Designing a Minibinder Against a Nicotinate-Nucleotide Adenylyltransferase

The target is the probable nicotinate-nucleotide adenylyltransferase from Thalassomonas.

Target sequence: MKTSDSGQTGKTHQTPGKTHDIGILGGTFDPIHLGHLNPARELLKWLGLDHLILMPAAIPPHKAGTSASAQQRAQMVKLACEQEQVFHCDERELKRQSTSYTLDTLLEIKKEHPHQRIFFVIGMDSLFTFTKWHKWQEILTLCHLVVNTRPGYELADMPIDTRQLLARHQVADVAALKQNLAGNIILAPESRWDISSTQIRQQLKSGRDCQHLLPAPVLAYIRQHQLYR

Starting binder sequence: NLPDKFSPEMKEALEVFNALLDEYKRLADLYYKTGDEKYKKQMEEVEEKIAEFNKAIAKGKTEEAEELVDYLDDEADDVFLEHKRM

Folding the sequences together gives this model.
């Protein structure tokens, strides 16, 4: 069913009248690929989300190699999102002039969606440093953390601060997570998509086929703009 | 692709780069612990040094230099993304 149902598109918008859950997945996406999209789709289904925001990160300009500009990374994310209506690209971090904290982004999103549960997706490595994030306790008043996990590793390497964090905030299932608007941490089921942007850039540079690793429109954009050569 | 593949010259370049990243991480920890804005300014200076270093390696234009630059750019991505959160 398309936008022709439509009273939701044109003029009057809806109305939200109730809480709708939002996921946020940040990354550099250079380029975006199925190692981002497939786990995101699994999370969206597992959490019962209506939409998932893909948010390209702003970082200081530093690259000298064969990488895409911030505008090109955002365009590739938008192309990936056009393939699936549940994904939306949000470029807000790229449009800021200066470095900003994740807290600033979450405050903006919460102001726009004050009644929605926000699920902020991070990796295990970010979980291990989360208690050092700028005002991390305030971040947890704005969202739940959803942690992408990887097979076979991590308990022995977990910092003590992270163990204490999980003891206070971890919940075991999605139903428990949804009892509150924010403040919980959940470890997602393992996801096994061994695809990286580095792998794709190297395969493109060597002329090897990477067609199965990323959406066709993204690959077409890469070829059209001669990226990663 | 692996750092072990690089020539001794490029391994020395990698060591210089890693020292820049370690200094950035050290300054970030000091900024976290103290809130002193001088550390934020020093981090910005290191960001510029990292960018200049990567550009200098890229001017080599050999296949090895290009592979090293891709590696350095990815390592810097990870560190800078982590800092934006801290």
């Amino acid at each position: 069913m398309k936008t022709s149902d439509s009273g939701q598109t044109g003029k009057t918008h809806q109305t939200p009248g109730k809480t709708h859950d939002i996921g946020i997945l940040g990354g550099t996406f250079d380029p975006i690929h199925l190692g981002h999209l497939n786990p995101a789709r699994e999370l969206l289904k597992w959490l019962g989300l209506d939409h998932l925001i893909l948010m390209p990160a702003a970082i200081p300009p530093h690259k000298a190699g064969t990488s895409a500009s911030a505008q090109q990374r955002a365009q590739m994310v938008k192309l990936a999102c056009e393939q699936e209506q549940v994904f939306h690209c949000d470029e807000r971090e790229l449009k800021r002039q200066s470095t900003s904290y994740t807290l600033d982004t979450l405050l903006e999103i919460k102001k726009e969606h004050p009644h929605q549960r926000i699920f902020f997706v991070i990796g295990m490595d970010s979980l291990f440093t989360f208690t050092k994030w700028h005002k991390w306790q305030e971040i947890l008043t704005l969202c739940h953390l959803v942690v992408n996990t990887r097979p076979g590793y991590e308990l022995a390497d977990m910092p003590i601060d992270t163990r204490q964090l999980l003891a206070r905030h971890q919940v075991a299932d999605v139903a428990a997570l949804k009892q509150n608007l924010a403040g919980n941490i959940i470890l997602a089921p393992e996801s096994r998509w061994d695809i990286s942007s580095t792998q794709i850039r190297q395969q493109l540079k060597s002329g090897r086929d990477c067609q199965h690793l990323l959406p066709a429109p993204v690959l077409a954009y890469i070829r059209q703009h001669q990226l990663y050569r | 692709n692996l750092p072990d593949k690089f020539s001794p010259e490029m391994k020395e370049a990698l060591e210089v780069f890693n020292a820049l990243l370690d200094e950035y991480k050290r300054l970030a920890d000091l900024y976290y612990k103290t809130g002193d804005e001088k550390y934020k300014k020093q981090m910005e200076e290191v960001e510029e040094k990292i960018a200049e270093f990567n550009k200098a390696i890229a001017k080599g234009k050999t296949e090895e230099a290009e592979e090293l630059v891709d590696y350095l750019d990815d390592e810097a991505d990870d560190v800078f993304l982590e800092h934006k959160r801290m």

Every structure and every outcome below is computed by a prediction model; none has been tested at the bench.

Trial 1. The starting design serves as the first reference, and two edits are made to it together: E66D in the binder's third helix and M86Q at its last residue, in the loop after that helix. Predicted affinity is essentially unchanged, so the reference stays. E66D keeps the negative charge on a shorter side chain, while M86Q trades a greasy side chain for a polar one. The model does not place either residue reliably against the target, before or after, so the contacts cannot explain the result.

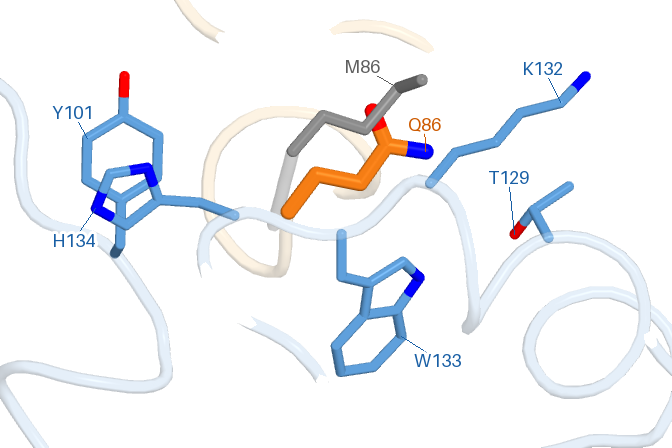
Close-up of the binder edit M86Q, with the old side chain in gray, the new one in orange, and target residues Tyr101, Thr129, Lys132, Trp133 and His134 in blue. These views use one predicted model apiece and draw its polar contacts as dashes; the text counts only contacts that most of the models share.

Trial 2. The next pair, D73M and D77E, falls one helical turn apart on the binder's third helix. The double edit is predicted to bind about as well as the reference, which is kept. D73M removes a negative charge and adds a flexible hydrophobic chain; D77E keeps the charge and lengthens its reach. Neither position has a dependable modelled contact in either version, so this tie says little about what the two aspartates do.

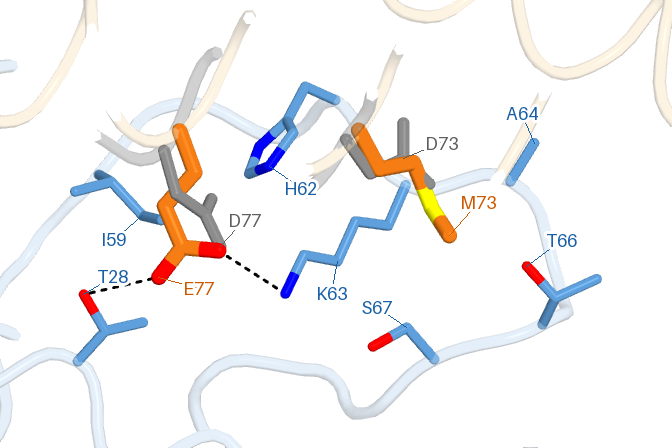
Close-up of the binder edits D73M and D77E, with target residues Thr28, Ile59, His62, Lys63, Ala64, Thr66 and Ser67.

Trial 3. Y31L, in the binder's first helix, is paired with R85Y, near the end of the third. Predicted affinity again holds level, and neither edit is carried forward. One aromatic ring is lost at position 31 and another is gained at position 85, where a positive charge disappears. With no trustworthy placement of these side chains, it is impossible to say whether the two changes offset each other or simply do not matter.

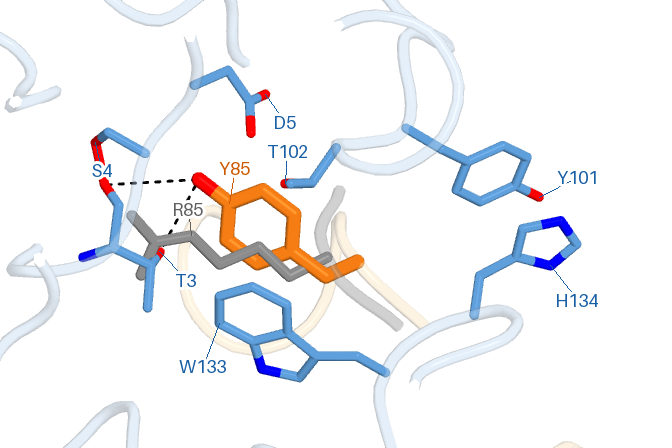
Close-up of the binder edit R85Y, with target residues Thr3, Ser4, Asp5, Tyr101, Thr102, Trp133 and His134.

Trial 4. A single edit, F80M, replaces an aromatic residue in the binder's third helix with a flexible, sulfur-containing one. The variant is expected to be a weaker binder, and Phe80 stays. Because the edit stands alone, the loss belongs to it. The modelled contacts are too uncertain to show how it arises, though the missing aromatic ring is a possible cause.

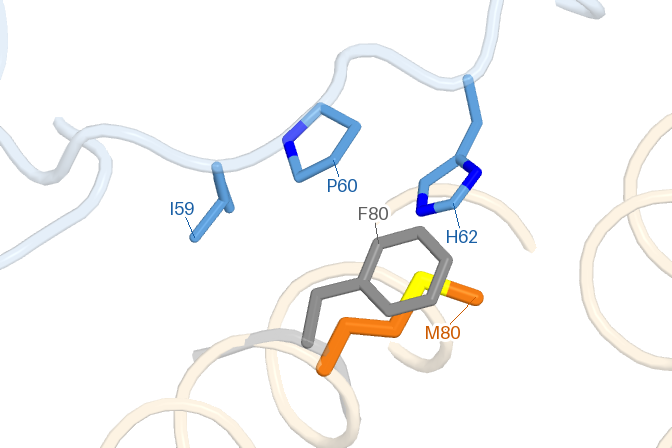
Close-up of the binder edit F80M, with target residues Ile59, Pro60 and His62.

Trial 5. R85W revisits position 85 of the binder, this time alone and with the largest aromatic side chain. It makes no real difference to predicted affinity, and Arg85 remains in the reference. The edit exchanges a long, positively charged side chain for a bulky, mostly hydrophobic one. The model commits to no contact for either, so the reason for the tie stays open.

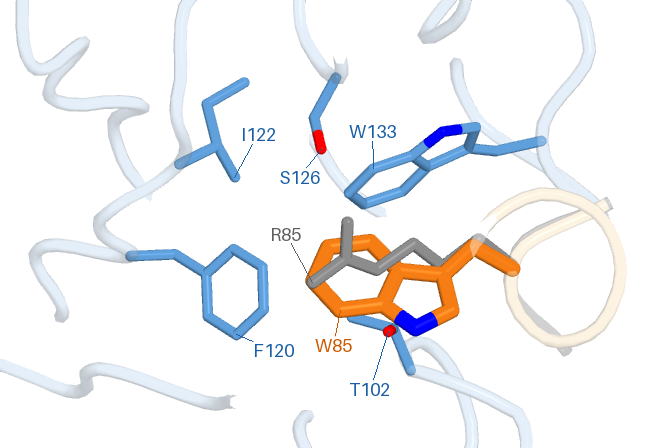
Close-up of the binder edit R85W, with target residues Thr102, Phe120, Ile122, Ser126 and Trp133.

Trial 6. K84W and M86L are introduced together at the end of the binder's third helix and in the loop just after it. The pair is predicted to impair binding, and the reference is unchanged. K84W swaps a positive charge for a large aromatic group, while M86L exchanges one hydrophobic side chain for a more compact, branched one. Neither residue is reliably positioned, and the trial cannot tell which edit does the harm.

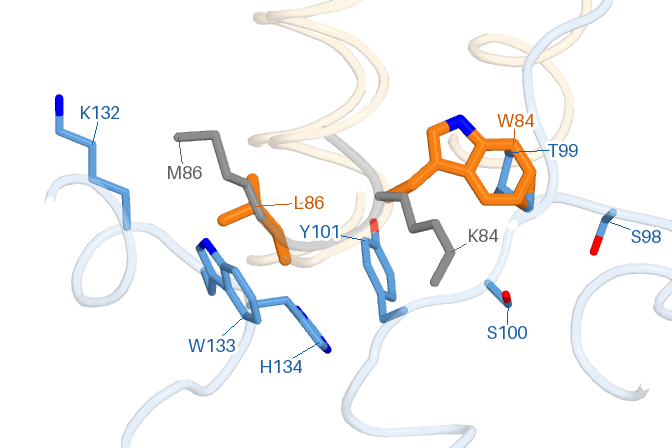
Close-up of the binder edits K84W and M86L, with target residues Ser98, Thr99, Ser100, Tyr101, Lys132, Trp133 and His134.

Trial 7. M86F is made alone, placing an aromatic ring at the binder's final residue. Predicted affinity increases by a large margin, and the edited design becomes the new reference. Met86 had no dependable contact; Phe86 is modelled against the target's Thr129, Lys132 and Trp133. A likely reason is that an aromatic ring suits a surface that includes a tryptophan.

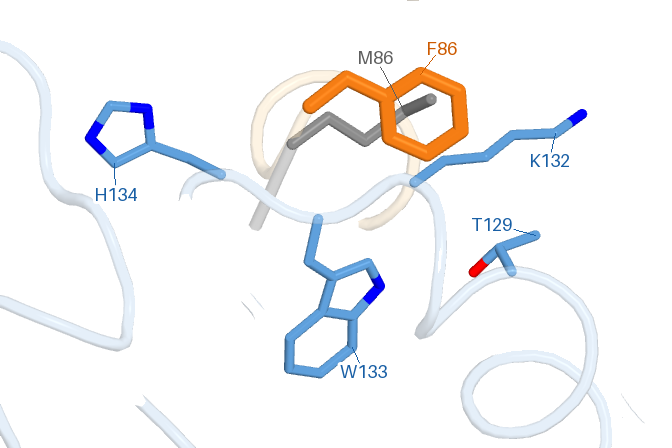
Close-up of the binder edit M86F, with target residues Thr129, Lys132, Trp133 and His134.

Trial 8. Two conservative edits in the binder's third helix come next: E66D and L81I. Together they are predicted to improve binding, and both are carried forward. Residue 66 makes only a slight contact with the target's Lys205, as either glutamate or aspartate. Leu81 rests on Ala57 and Ile59 of the target, whereas Ile81 keeps only Ile59. The contact list therefore does not explain the gain, and the edits are not separated.

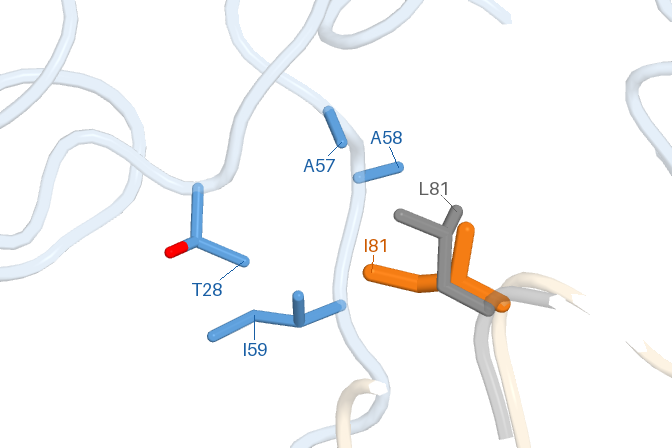
Close-up of the binder edit L81I, with target residues Thr28, Ala57, Ala58 and Ile59.

Trial 9. Y31K, in the binder's first helix, is combined with D66N, in the third. The new design is predicted to bind more tightly, and it becomes the reference with both edits in place. Tyr31 only grazed the target's Tyr101, while Lys31 forms a hydrogen bond to it, which may contribute to the gain. Asn66 keeps the same slight contact with Lys205 that Asp66 had. Elsewhere, the binder's Asp74 loses a salt bridge with the target's Lys63, so the improvement comes despite a cost.

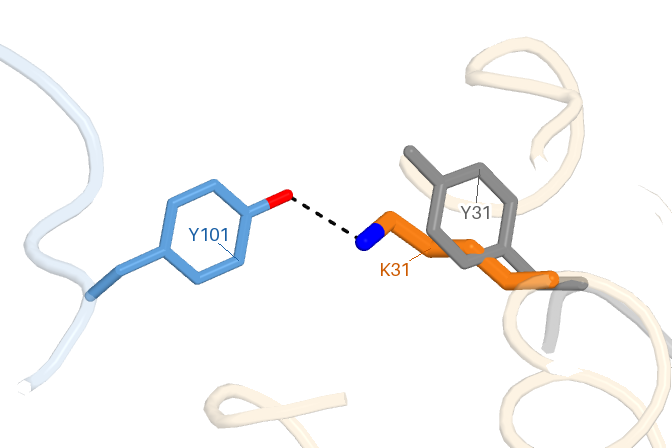
Close-up of the binder edit Y31K, with target residue Tyr101.

Trial 10. K40R and E47D both fall in the binder's second helix, and both preserve charge. Predicted affinity drops sharply, so Lys40 and Glu47 are retained. Arg40 actually gains contacts: it still touches the target's Thr99, adds a hydrogen bond to that residue's backbone, and both packs against and hydrogen-bonds to Tyr101. Asp47, however, loses the contact Glu47 had with Pro60, perhaps because its side chain is shorter. Binder residue Lys84 also leaves Pro60. The two edits cannot be judged separately.

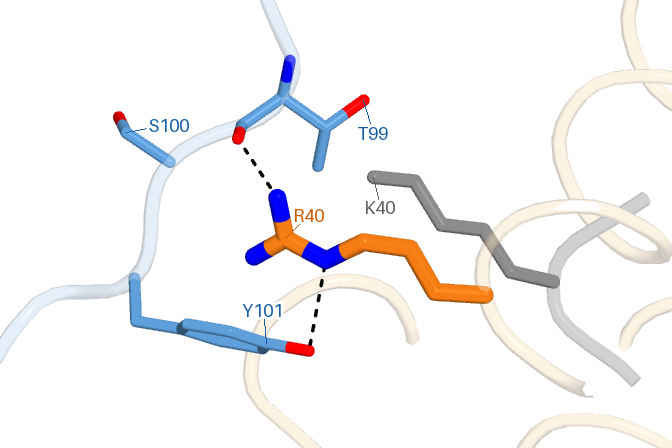
Close-up of the binder edit K40R, with target residues Thr99, Ser100 and Tyr101.

Trial 11. E47L, in the binder's second helix, is joined by E82R, which reverses a charge in the third. The variant is expected to be a much weaker binder, and the reference stands. Leu47 still rests on the target's Pro60. Glu82 had hydrogen bonds to Ser126, Thr129 and Trp133; Arg82 gives these up for a salt bridge with Asp125. That single charge pair probably does not make up for what is lost. Contacts with His62 from the binder's Phe80 and the backbone of Asp73 vanish too, and either edit could be involved.

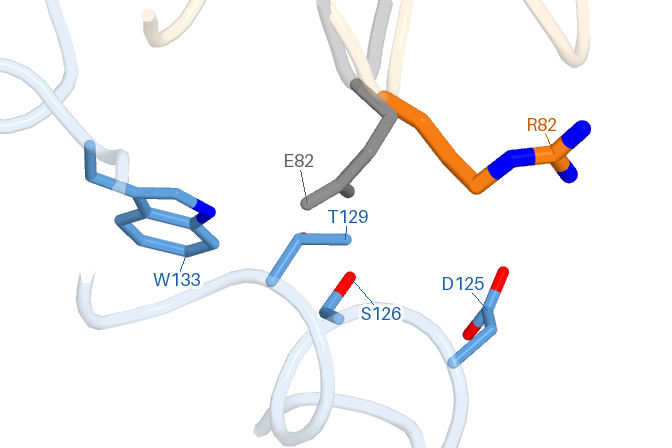
Close-up of the binder edit E82R, with target residues Asp125, Ser126, Thr129 and Trp133.

Trial 12. F86M, made alone, puts methionine back at the binder's last position within the current reference. Binding is predicted to be far weaker, and Phe86 stays. Met86 touches the same three target residues, Thr129, Lys132 and Trp133, so the difference is not in which residues are reached. The lost aromatic character is a reasonable explanation. Further away, the binder also loses the Lys31 hydrogen bond to Tyr101, the Glu47 contact with Pro60 and the Asp73 backbone hydrogen bond to His62.

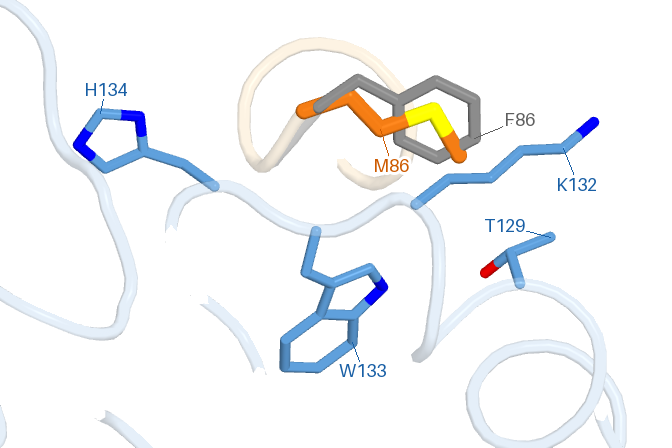
Close-up of the binder edit F86M, with target residues Thr129, Lys132, Trp133 and His134.

Trial 13. E47Q removes a charge from the binder's second helix, while N66E adds one to the third. The pair is predicted to bind more weakly, and neither edit is kept. Gln47 maintains the contact with the target's Pro60. Glu66 gains a salt bridge with Lys205, but the binder's Asp70 loses its own salt bridge with that same lysine. The new charge pair thus seems to replace an existing one rather than add to it.

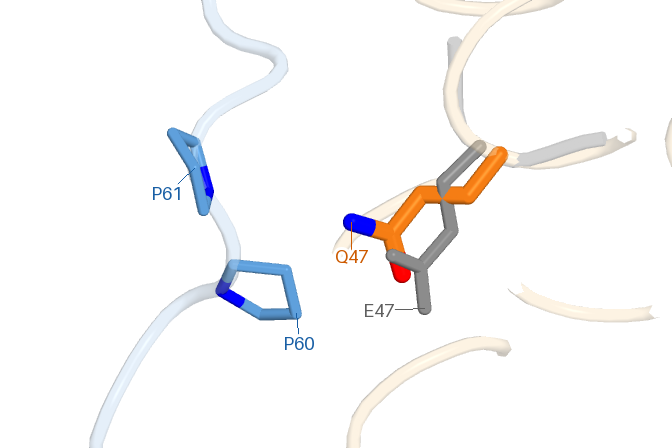
Close-up of the binder edit E47Q, with target residues Pro60 and Pro61.

Trial 14. E47K reverses the charge at position 47 of the binder, and E67N neutralizes one in the third helix. Predicted affinity falls heavily, leaving the reference as it was. Lys47 still lies against the target's Pro60, and Asn67 loses only a faint contact with Gln202. The larger change is around His62, which loses contacts with the binder's Asp73, Asp77 and Phe80. Why these edits would disturb that region is not clear from the contacts.

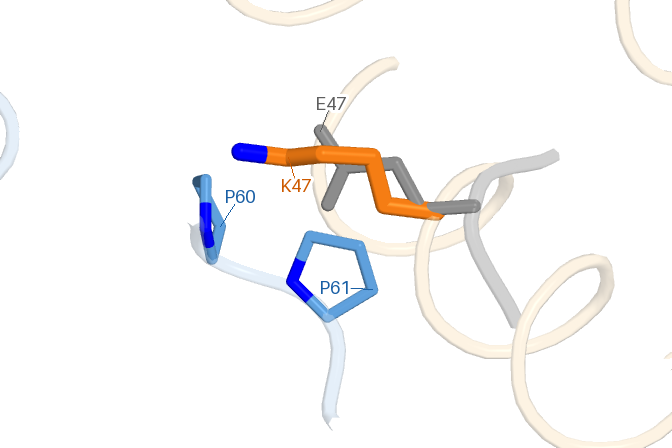
Close-up of the binder edit E47K, with target residues Pro60 and Pro61.

Trial 15. E82D shortens an acidic side chain in the binder's third helix, and F86L replaces the terminal aromatic ring with a branched hydrophobic group. The double edit is predicted to impair binding severely, and both original residues stay. Neither Asp82 nor Leu86 is placed with any confidence, so the reference's contacts with Ser126, Thr129, Lys132 and Trp133 at these positions are no longer supported. The lost ring may matter here, but the edits are not separated.

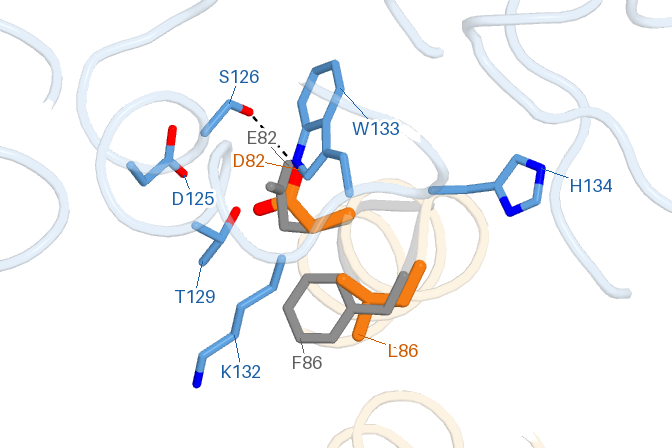
Close-up of the binder edits E82D and F86L, with target residues Asp125, Ser126, Thr129, Lys132, Trp133 and His134.

The overall best is the design from trial 9. It differs from the starting binder by Y31K, E66N, L81I and M86F, and is predicted to bind far more tightly.

Final binder sequence: NLPDKFSPEMKEALEVFNALLDEYKRLADLKYKTGDEKYKKQMEEVEEKIAEFNKAIAKGKTEEANELVDYLDDEADDVFIEHKRF

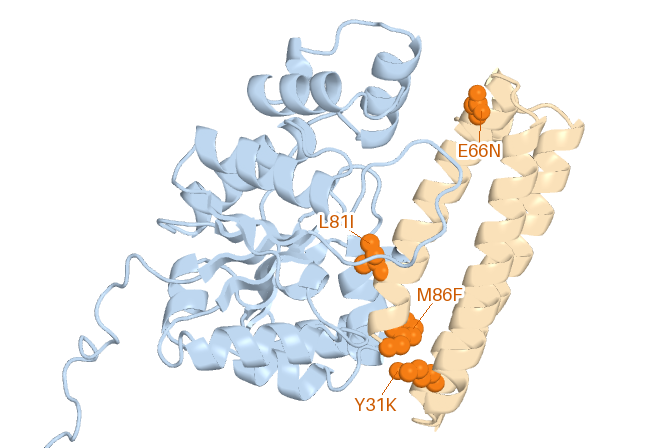
The whole final complex, with the target in pale blue, the binder in pale orange, and the side chains that differ from the start shown as orange spheres.

What this target wants from a binder

The clearest lesson is at binder position 86, beside the target's Thr129, Lys132 and Trp133. The predictions favor phenylalanine: methionine is much worse in a direct swap, and leucine does poorly in both of its paired trials. Nearby, Glu82 hydrogen-bonds to Ser126, Thr129 and Trp133. Keeping a glutamate there looks wise, since aspartate and arginine both accompany large predicted losses, though always alongside another edit.

Around the target's Pro60 and His62, the predictions favor an aromatic side chain at position 80, where methionine alone is worse. Glu47 is also best kept. Aspartate, leucine, glutamine and lysine all appear in weaker designs, each with a partner edit, and three of them still touch Pro60, so that contact alone is not enough. Isoleucine at 81, against Ile59, belongs to an improved pair.

The target's basic residues call for acids: in the final model, Asp29 pairs with Lys132, Asp70 with Lys205, Asp74 with Arg201 and Asp77 with Lys63. Adding another acid at 66 does not help in its paired trial, and asparagine there is part of the best design. Lysine at 31 suits Tyr101, with the caveat that it arrived together with that asparagine.

Position 85 is less settled, because its aromatic replacements were tried only before the model gave a reliable interface. Overall, the predictions advise against giving up the ring at 86, altering Glu82, or assuming that more contacts, as with arginine at 40, mean tighter binding.